# Side-chain replacements in a nanobody against dihydroorotate dehydrogenase

The target, dihydroorotate dehydrogenase: MKYRMVMYESNYIVVLVTVPNRDVGDEIARFLINDKLAACVNVINGLRSIYYWKGGVEEDNETLLIIKSRKDKLNDLIKSIRERHPYKVPEIIALPIIGGLTEYLEWINETLSRD

The starting nanobody, numbered sequentially along its chain: EVQLVESGGGVVQPGRSLRLSCAASGFTDDIHPMHWVRQAPGKGLEWIGWILKVGNAYYNPSLKSLVTISRDDSTNTLYLQMNSLRAEDTAIYYCARLEMYGHHVSEGYWGKGTLVTVSS

The two are predicted to dock like this:
């Protein structure tokens, strides 16, 4: 048998969030961990944002959050992030984790299920 | 109607502390941040900091050690505590509710401002 699964649907997600600076990012990250909405949040400074805005190209420096969680947490994640984000329409997008190291994915589930 | 009214300004000696208040009314269900901004004579606007409805506050790094922003939701009042005041802190101090779209800060609602003069 050499057929592999072509499609894999998991309950695990990565959520990308852009914040104006590290201080906002750190506060959001700590809240999400403490409230069991995320297992891990990477806070990455030095994000260059290049985008179109009202007739021109704009460039800014920001911070990126890479959030590891489960699909069933997504609505609560979006709500909690919006409440703690200075932008009216923040960048919050979720991507499915199609696979990974089993022990790591199991750790996400265990961490989100802790007391 | 939406109103923001600052108070607590006045003449104060260098080295002293002062707490400014901003009474907010007419806002119903917004979770937008509240801001403190100042304008020294002959200068542009200088952002001081902002506070979320949930209570987290963020500051201009150059002012972080001198100011504290807090809020009291029971009275809809925003506070700016300023310590170790210097002559260069002389300014009109505004509270504001500013809407941000990504990196752009747009004007929203502004108070009339309160004057703080730091003078011996």
């Amino acid at each position: 048998m050499k057929y592999r699964m072509v499609m894999y649907e998991s309950n695990y997600i990565v959520v990308l969030v852009t914040v104006p600076n590290r201080d906002v990012g750190d506060e959001i990250a700590r809240f999400l961990i403490n409230d069991k909405l995320a297992a891990c949040v990477n806070v990455i400074n030095g994000l260059r944002s290049i985008y179109y805005w009202k007739g021109g190209v704009e460039e800014d420096n920001e911070t990126l959050l890479i959030i590891k969680s489960r699909k069933d947490k997504l609505n609560d994640l979006i709500k909690s992030i919006r409440e703690r984000h200075p932008y009216k329409v923040p960048e919050i997008i979720a991507l499915p984790i199609i696979g990974g190291l089993t022990e790591y994915l199991e750790w996400i589930n265990e961490t989100l299920s802790r007391d | 109607e939406v109103q923001l009214v600052e108070s607590g300004g006045g003449v104060v000696q260098p080295g002293r502390s002062l707490r400014l208040s901003c009474a907010a009314s007419g806002f119903t269900d917004d979770i937008h941040p509240m801001h403190w901004v100042r304008q020294a004579p002959g200068k542009g606007l200088e952002w001081i900091g902002w506070i979320l409805k949930v209570g987290n506050a963020y500051y201009n790094p150059s002012l972080k050690s001198l100011v504290t922003i807090s809020r009291d939701d029971s009275t809809n009042t925003l506070y700016l505590q300023m310590n170790s005041l210097r002559a260069e802190d002389t300014a009109i101090y505004y509270c504001a509710r500013l809407e941000m779209y990504g990196h752009h800060v747009s004007e929203g609602y502004w108070g009339k401002g309160t004057l703080v003069t730091v003078s011996s």

Every structure and every effect on binding described here is computed by a predictive model, not measured.

Mutant 1. The starting nanobody, our first working design, receives lysine in place of Pro33 in CDR1 and isoleucine in place of Tyr58 in CDR2. The pair is predicted to be deleterious and is dropped. Pro33 rests on the target's Pro86, and Tyr58 on its helical residues Asp23, Val24 and Glu27. The mutant cannot be placed reliably on the target, so its contacts are unknown.

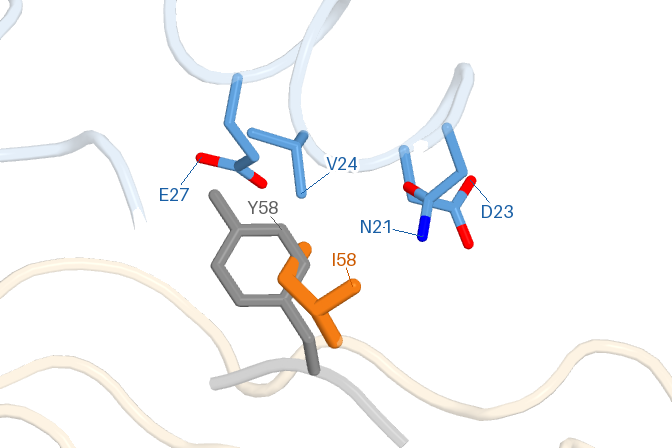
Isoleucine in place of Tyr58 near target Asp23, Val24 and Glu27, with the old side chain gray, the new one orange and target residues blue. Each close-up shows one of several predicted models, with close polar atoms joined by dashes; the discussion ignores those that don't recur across predictions.

Mutant 2. With lysine in place of Ile31 in CDR1 and tyrosine in place of His103 in CDR3, the nanobody is inferior by the score. In the working design, which stands, Ile31 only grazes target Arg82, while His103 lies against target Asp60 and Glu62. The mutant's modelled complex is too uncertain to explain the decline.

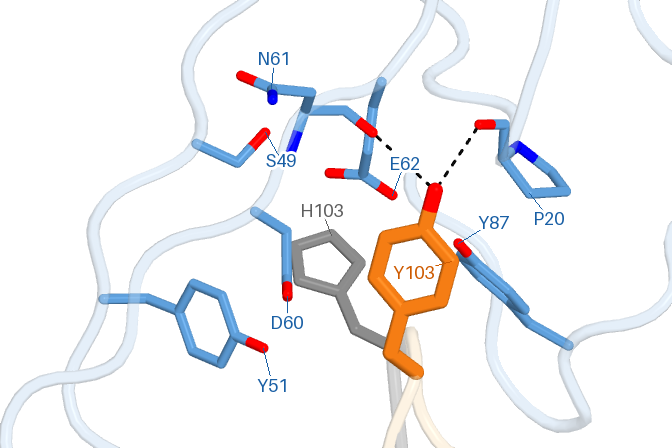
Tyrosine in place of His103, near target Tyr51, Asp60 and Glu62.

Mutant 3. Isoleucine in place of both Met100 and Gly102 in CDR3 is predicted to be deleterious, and neither is kept. Both original residues meet target Tyr87, the glycine only faintly, and Met100 shares a backbone-to-backbone hydrogen bond with target Lys88. Two beta-branched residues might distort this loop, but no dependable binding geometry emerges to show it.

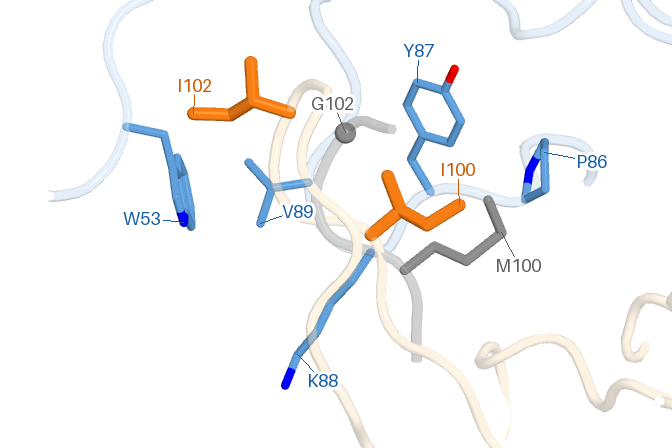
Isoleucines in place of Met100 and Gly102, beside target Pro86, Tyr87 and Lys88.

Mutant 4. Asparagine in place of Tyr58 is predicted to be strongly beneficial, and this becomes the working design. The ring's packing against target Asp23, Val24 and Glu27 gives way to a hydrogen bond with target Asn21. The binder's Leu52 also reaches target His85, and its framework Lys64 forms a salt bridge with target Asp23. The smaller, polar side chain probably lets the surrounding surfaces settle together.

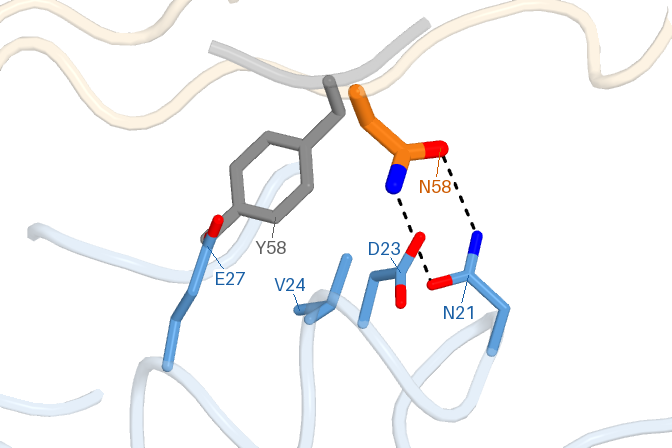
Asparagine in place of Tyr58, with target Asn21, Asp23, Val24 and Glu27.

Mutant 5. Alanine in place of Pro33, with phenylalanine in place of Tyr101 in CDR3, is far inferior by the score and is discarded. Alanine hardly reaches target Pro86, on which proline rests. Phenylalanine stays on target Trp53 but trades Lys88 for Val89. The binder's His32 also leaves Lys88, and its new hydrogen bond to the target's His85 backbone does not rescue the mutant. Either the lost proline ring or the lost hydroxyl could be responsible.

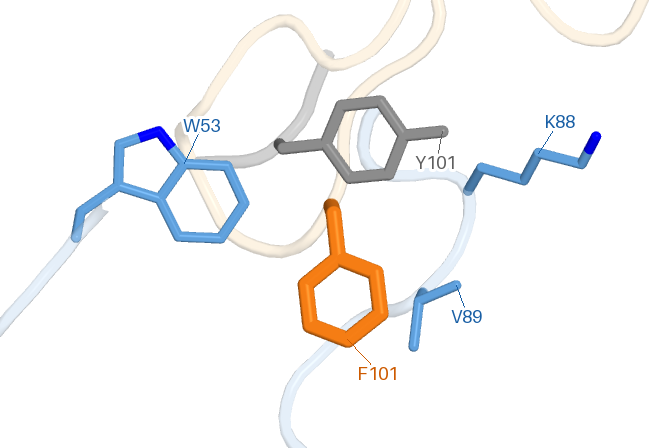
Phenylalanine in place of Tyr101, among target Trp53, Lys88 and Val89.

Mutant 6. Arginine in place of Gly102 and asparagine in place of His103 together prove superior by the score, and both join the working design. Where glycine merely brushes target Tyr87, arginine lies along Tyr51, Glu62 and Tyr87 and forms salt bridges with Glu62 and Glu91. Asn103 keeps the contact with target Asp60 and adds hydrogen bonds to it and to Tyr51. A cation and an amide plausibly suit this acidic, aromatic patch, though the credit belongs to the pair.

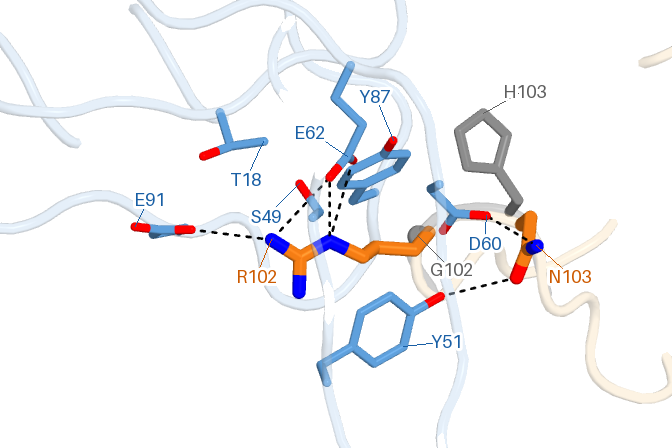
Arginine in place of Gly102 and asparagine in place of His103, with target Tyr51, Asp60, Glu62, Tyr87 and Glu91.

Mutant 7. Tyrosine in place of Asn58 is combined with asparagine in place of His104 in CDR3. The result is predicted to be deleterious and is set aside. Tyr58 returns to the target helix, at the cost of the Asn21 hydrogen bond and the salt bridge from binder Lys64. Asn104 stays against target Trp53, but shifts its hydrogen bond from there to Tyr51 and leaves Glu58. Mutant 4 makes the tyrosine the likelier cause.

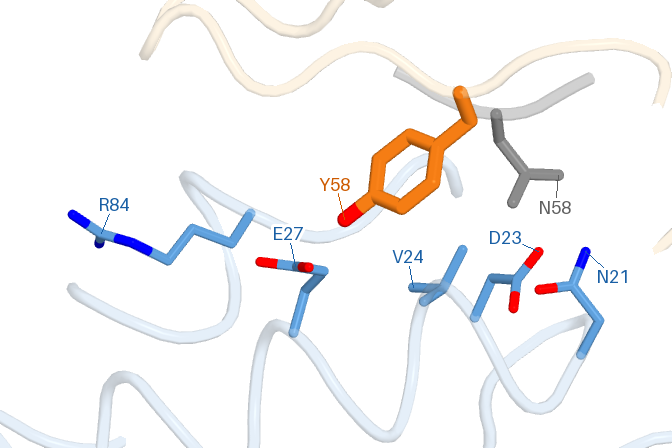
Tyrosine in place of Asn58, facing target Asn21, Asp23, Val24 and Glu27.

Mutant 8. Phenylalanine in place of Asn56 in CDR2, plus glycine in place of Arg102, is predicted to be neutral, so the working design stays. Phe56 adds target Val24 to an existing contact with Glu27. Glycine gives up the arginine's salt bridges, while the binder's His104 picks up target Tyr51. The gains may offset the losses, or the salt bridges may be worth less than they appear.

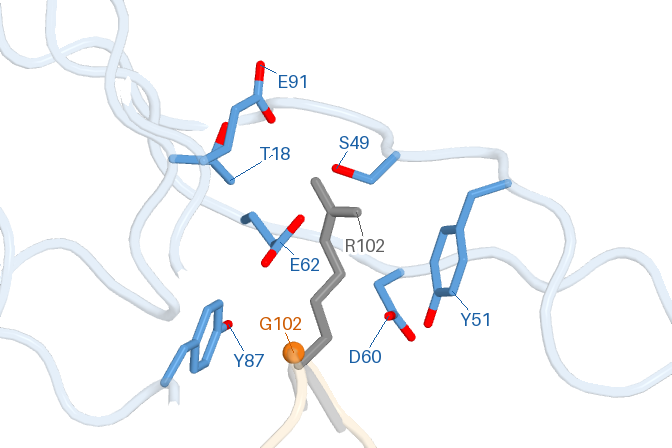
Glycine in place of Arg102, near target Tyr51, Glu62, Tyr87 and Glu91.

Mutant 9. Phenylalanine in place of Asn56 now accompanies glutamine in place of Met100. By the score this is equivalent to the working design, and it is not adopted. Phe56 again adds target Val24. Gln100 loses target Pro86 but preserves the Tyr87 contact and the backbone bond to Lys88, suggesting that a long, uncharged side chain can stand in for methionine.

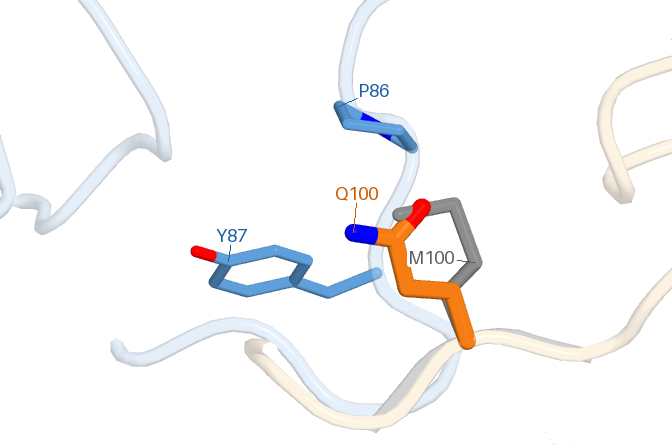
Glutamine in place of Met100, beside target Pro86 and Tyr87.

Mutant 10. Tryptophan in place of His32 in CDR1 and glutamate in place of Tyr101 are predicted to be strongly deleterious together, and are rejected. His32 lies against target Lys88 and hydrogen-bonds to it, whereas tryptophan scarcely meets it. Glu101 retains target Trp53 but also loses Lys88. The binder's Leu52, Met100 and Arg102 shed contacts too, which points to a wider loosening.

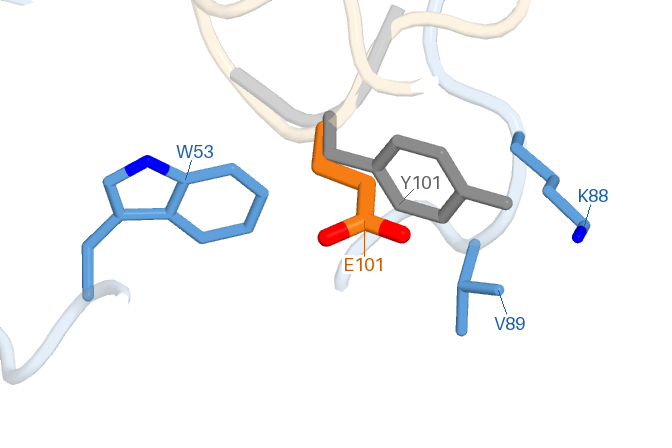
Glutamate in place of Tyr101, with target Trp53, Lys88 and Val89.

Mutant 11. Pairing glutamate in place of Tyr101 with valine in place of His104 gives a mutant far inferior by the score, leaving the working design unchanged. This time Glu101 touches both target Trp53 and Lys88, as tyrosine does. Valine loses histidine's hydrogen bond to Trp53, most of its packing there, and the contact with target Glu58. Removing both rings probably leaves Trp53 poorly covered.

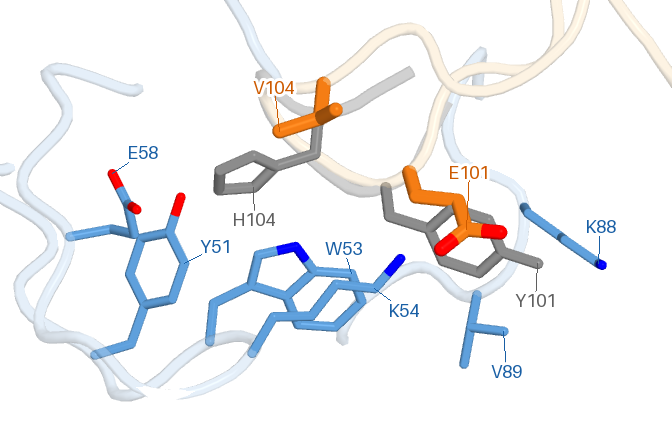
Glutamate in place of Tyr101 and valine in place of His104, around target Trp53, Glu58 and Lys88.

Mutant 12. The nanobody takes lysine in place of Val54 in CDR2 and glutamate in place of Met100. The predicted effect is severely deleterious, and neither is retained. Lys54 adds target Arg84 to valine's contact with Glu83. Glu100 holds the backbone bond but no longer covers target Pro86 and Tyr87, and the binder's Asn58 and Lys64 lose their partners. A carboxylate may be unwelcome against those rings, as may lysine beside arginine.

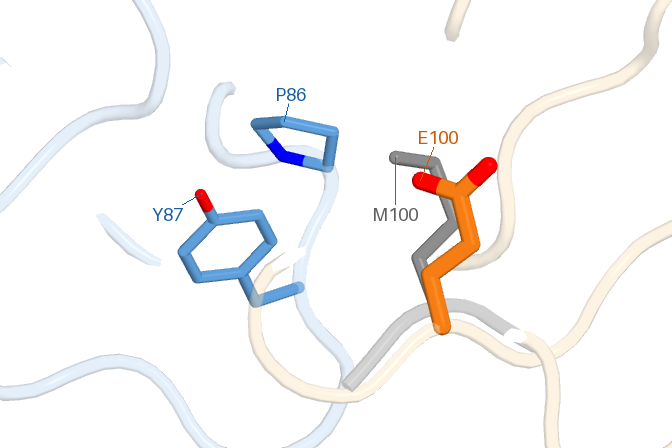
Glutamate in place of Met100, next to target Pro86 and Tyr87.

Mutant 13. Histidine in place of Asn103 is predicted to be neutral, and asparagine remains. Histidine still lies against target Asp60 and hydrogen-bonds to it, losing only the bond to Tyr51. That bond seems dispensable, which hints that arginine matters more in mutant 6, although mutant 8 leaves this uncertain.

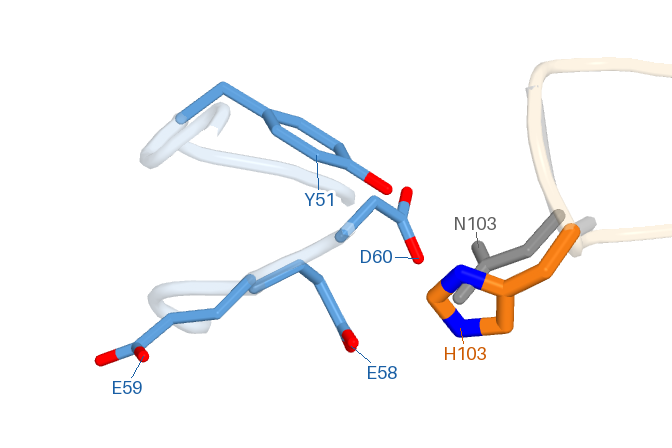
Histidine in place of Asn103, near target Tyr51 and Asp60.

Mutant 14. Tyrosine in place of Leu52 in CDR2, with arginine in place of Glu99 in CDR3, is far inferior by the score and goes no further. Leu52 fits against target Arg84 and His85, and Glu99 forms a salt bridge with target Lys88. Crowding and charge repulsion are reasonable guesses, but the mutant has no trustworthy modelled position.

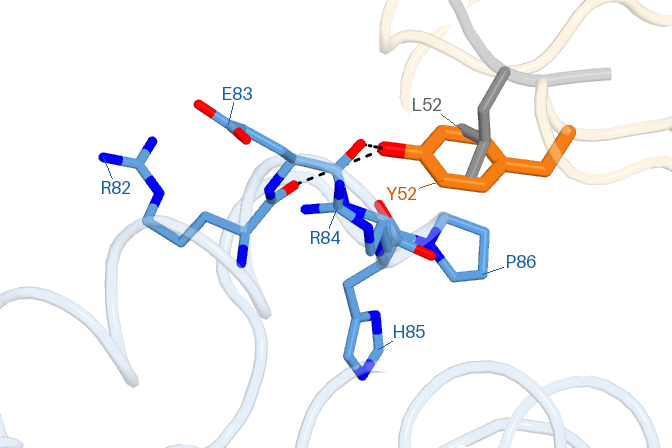
Tyrosine in place of Leu52, by target Arg84, His85 and Pro86.

Mutant 15. Valine in place of Ile31 and tyrosine in place of His104 are predicted to be neutral as a pair and are not carried forward. Position 31 loses only a marginal contact with target Arg82. Tyr104 gives up the hydrogen bond to target Trp53 but still leans on it, touching Lys54 instead of Glu58. Histidine itself therefore seems unnecessary here.

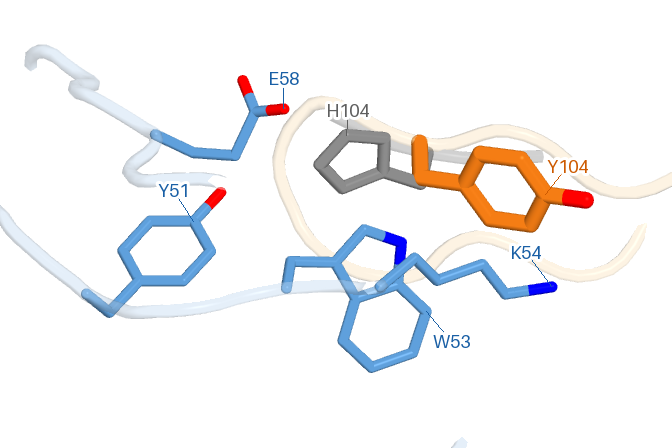
Tyrosine in place of His104, with target Trp53, Lys54 and Glu58.

Mutant 16. Leucine in place of Pro33, with asparagine in place of His104, is predicted to be beneficial, and both enter the working design. Leucine maintains the packing on target Pro86. Asn104 stays against target Trp53 and moves its hydrogen bond to Glu58. The binder's His32 leaves target Lys88 for Glu83 and the His85 backbone, while Leu52 loses His85. The gain could come from a reseated CDR1, the new Glu58 bond, or both.

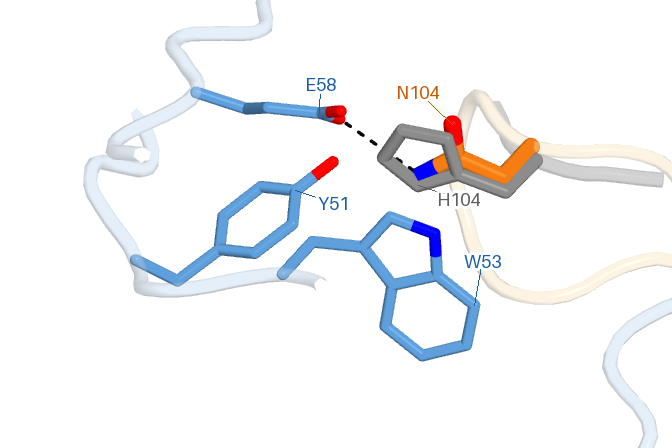
Asparagine in place of His104, among target Tyr51, Trp53 and Glu58.

Mutant 17. With tyrosine in place of Leu52 and serine in place of Glu99, the nanobody is greatly inferior by the score, and the working design holds. The replacements remove the leucine resting on target Arg84 and the charge paired with target Lys88, and no reliable complex is obtained. Serine is uncharged, so repulsion cannot explain both this result and mutant 14. The bulky tyrosine or the missing salt bridge could.

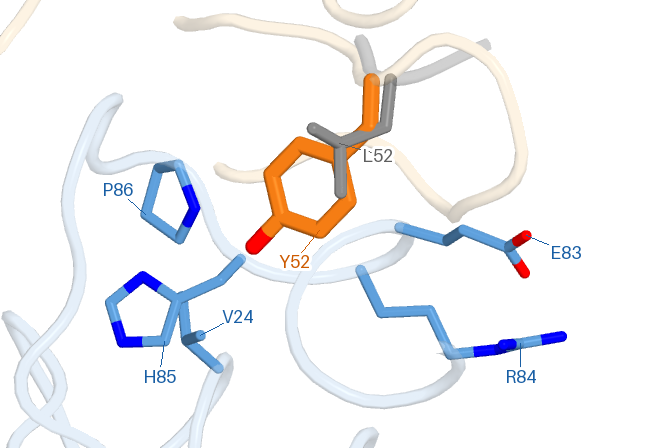
Tyrosine in place of Leu52, near target Val24, Arg84 and His85.

Mutant 18. Aspartate in place of Val54 is predicted to be deleterious, so valine stays. Valine sits against target Glu83, whereas aspartate only skims Arg84, probably because like charges repel. The binder's Asn104 also loses its hydrogen bond to target Glu58.

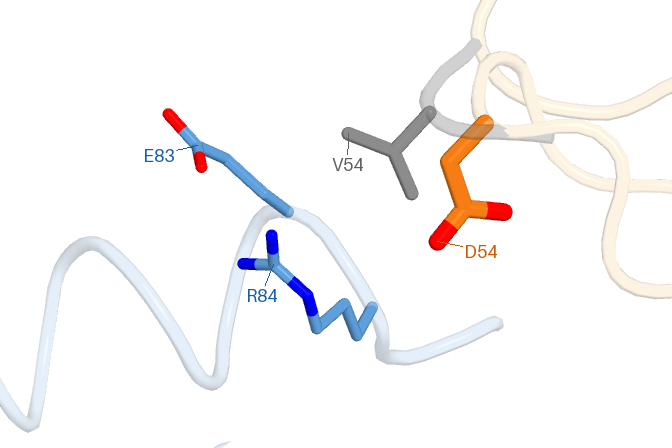
Aspartate in place of Val54, beside target Glu83 and Arg84.

The best design overall is mutant 16, far superior to the start by the score and with a confidently predicted interface. It carries leucine in place of Pro33, arginine in place of Gly102, and asparagine in place of each of Tyr58, His103 and His104.

Its sequence: EVQLVESGGGVVQPGRSLRLSCAASGFTDDIHLMHWVRQAPGKGLEWIGWILKVGNANYNPSLKSLVTISRDDSTNTLYLQMNSLRAEDTAIYYCARLEMYRNNVSEGYWGKGTLVTVSS

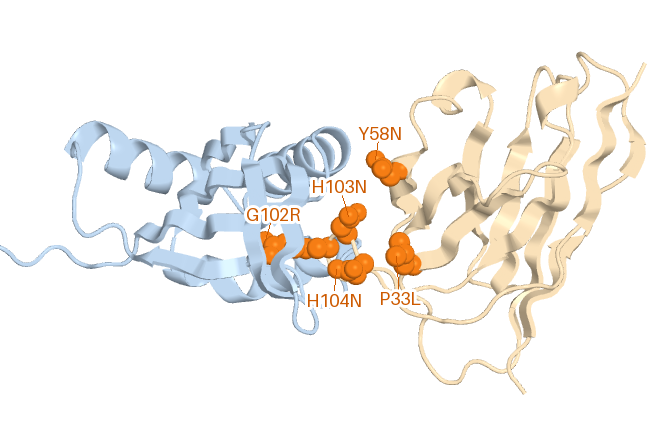
The whole final complex, with the target pale blue, the binder pale orange and side chains that differ from the start as orange spheres.

The predictions favor a binder that surrounds the target loop from His85 to Lys88. The binder's Leu33, Trp50 and Met100 supply nonpolar packing on Pro86, His32 and Met100 bond to the loop's backbone, Glu99 pairs with Lys88, and the ring of Tyr101 spans Lys88 and target Trp53. The clearest single preference is asparagine over tyrosine at binder position 58, facing target Asn21. Toward the target's acidic Glu58, Asp60, Glu62 and Glu91, the predictions favor arginine at binder position 102 and hydrogen-bonding side chains at 103 and 104, with some latitude in all three.

They disfavor an acid at binder position 54, where valine meets target Glu83. Paired replacements, which assign blame less surely, also argue against glutamate at 100 or 101, larger rings at 32 or 52, alanine or lysine at 33, phenylalanine at 101, valine at 104, and loss of the negative charge at 99.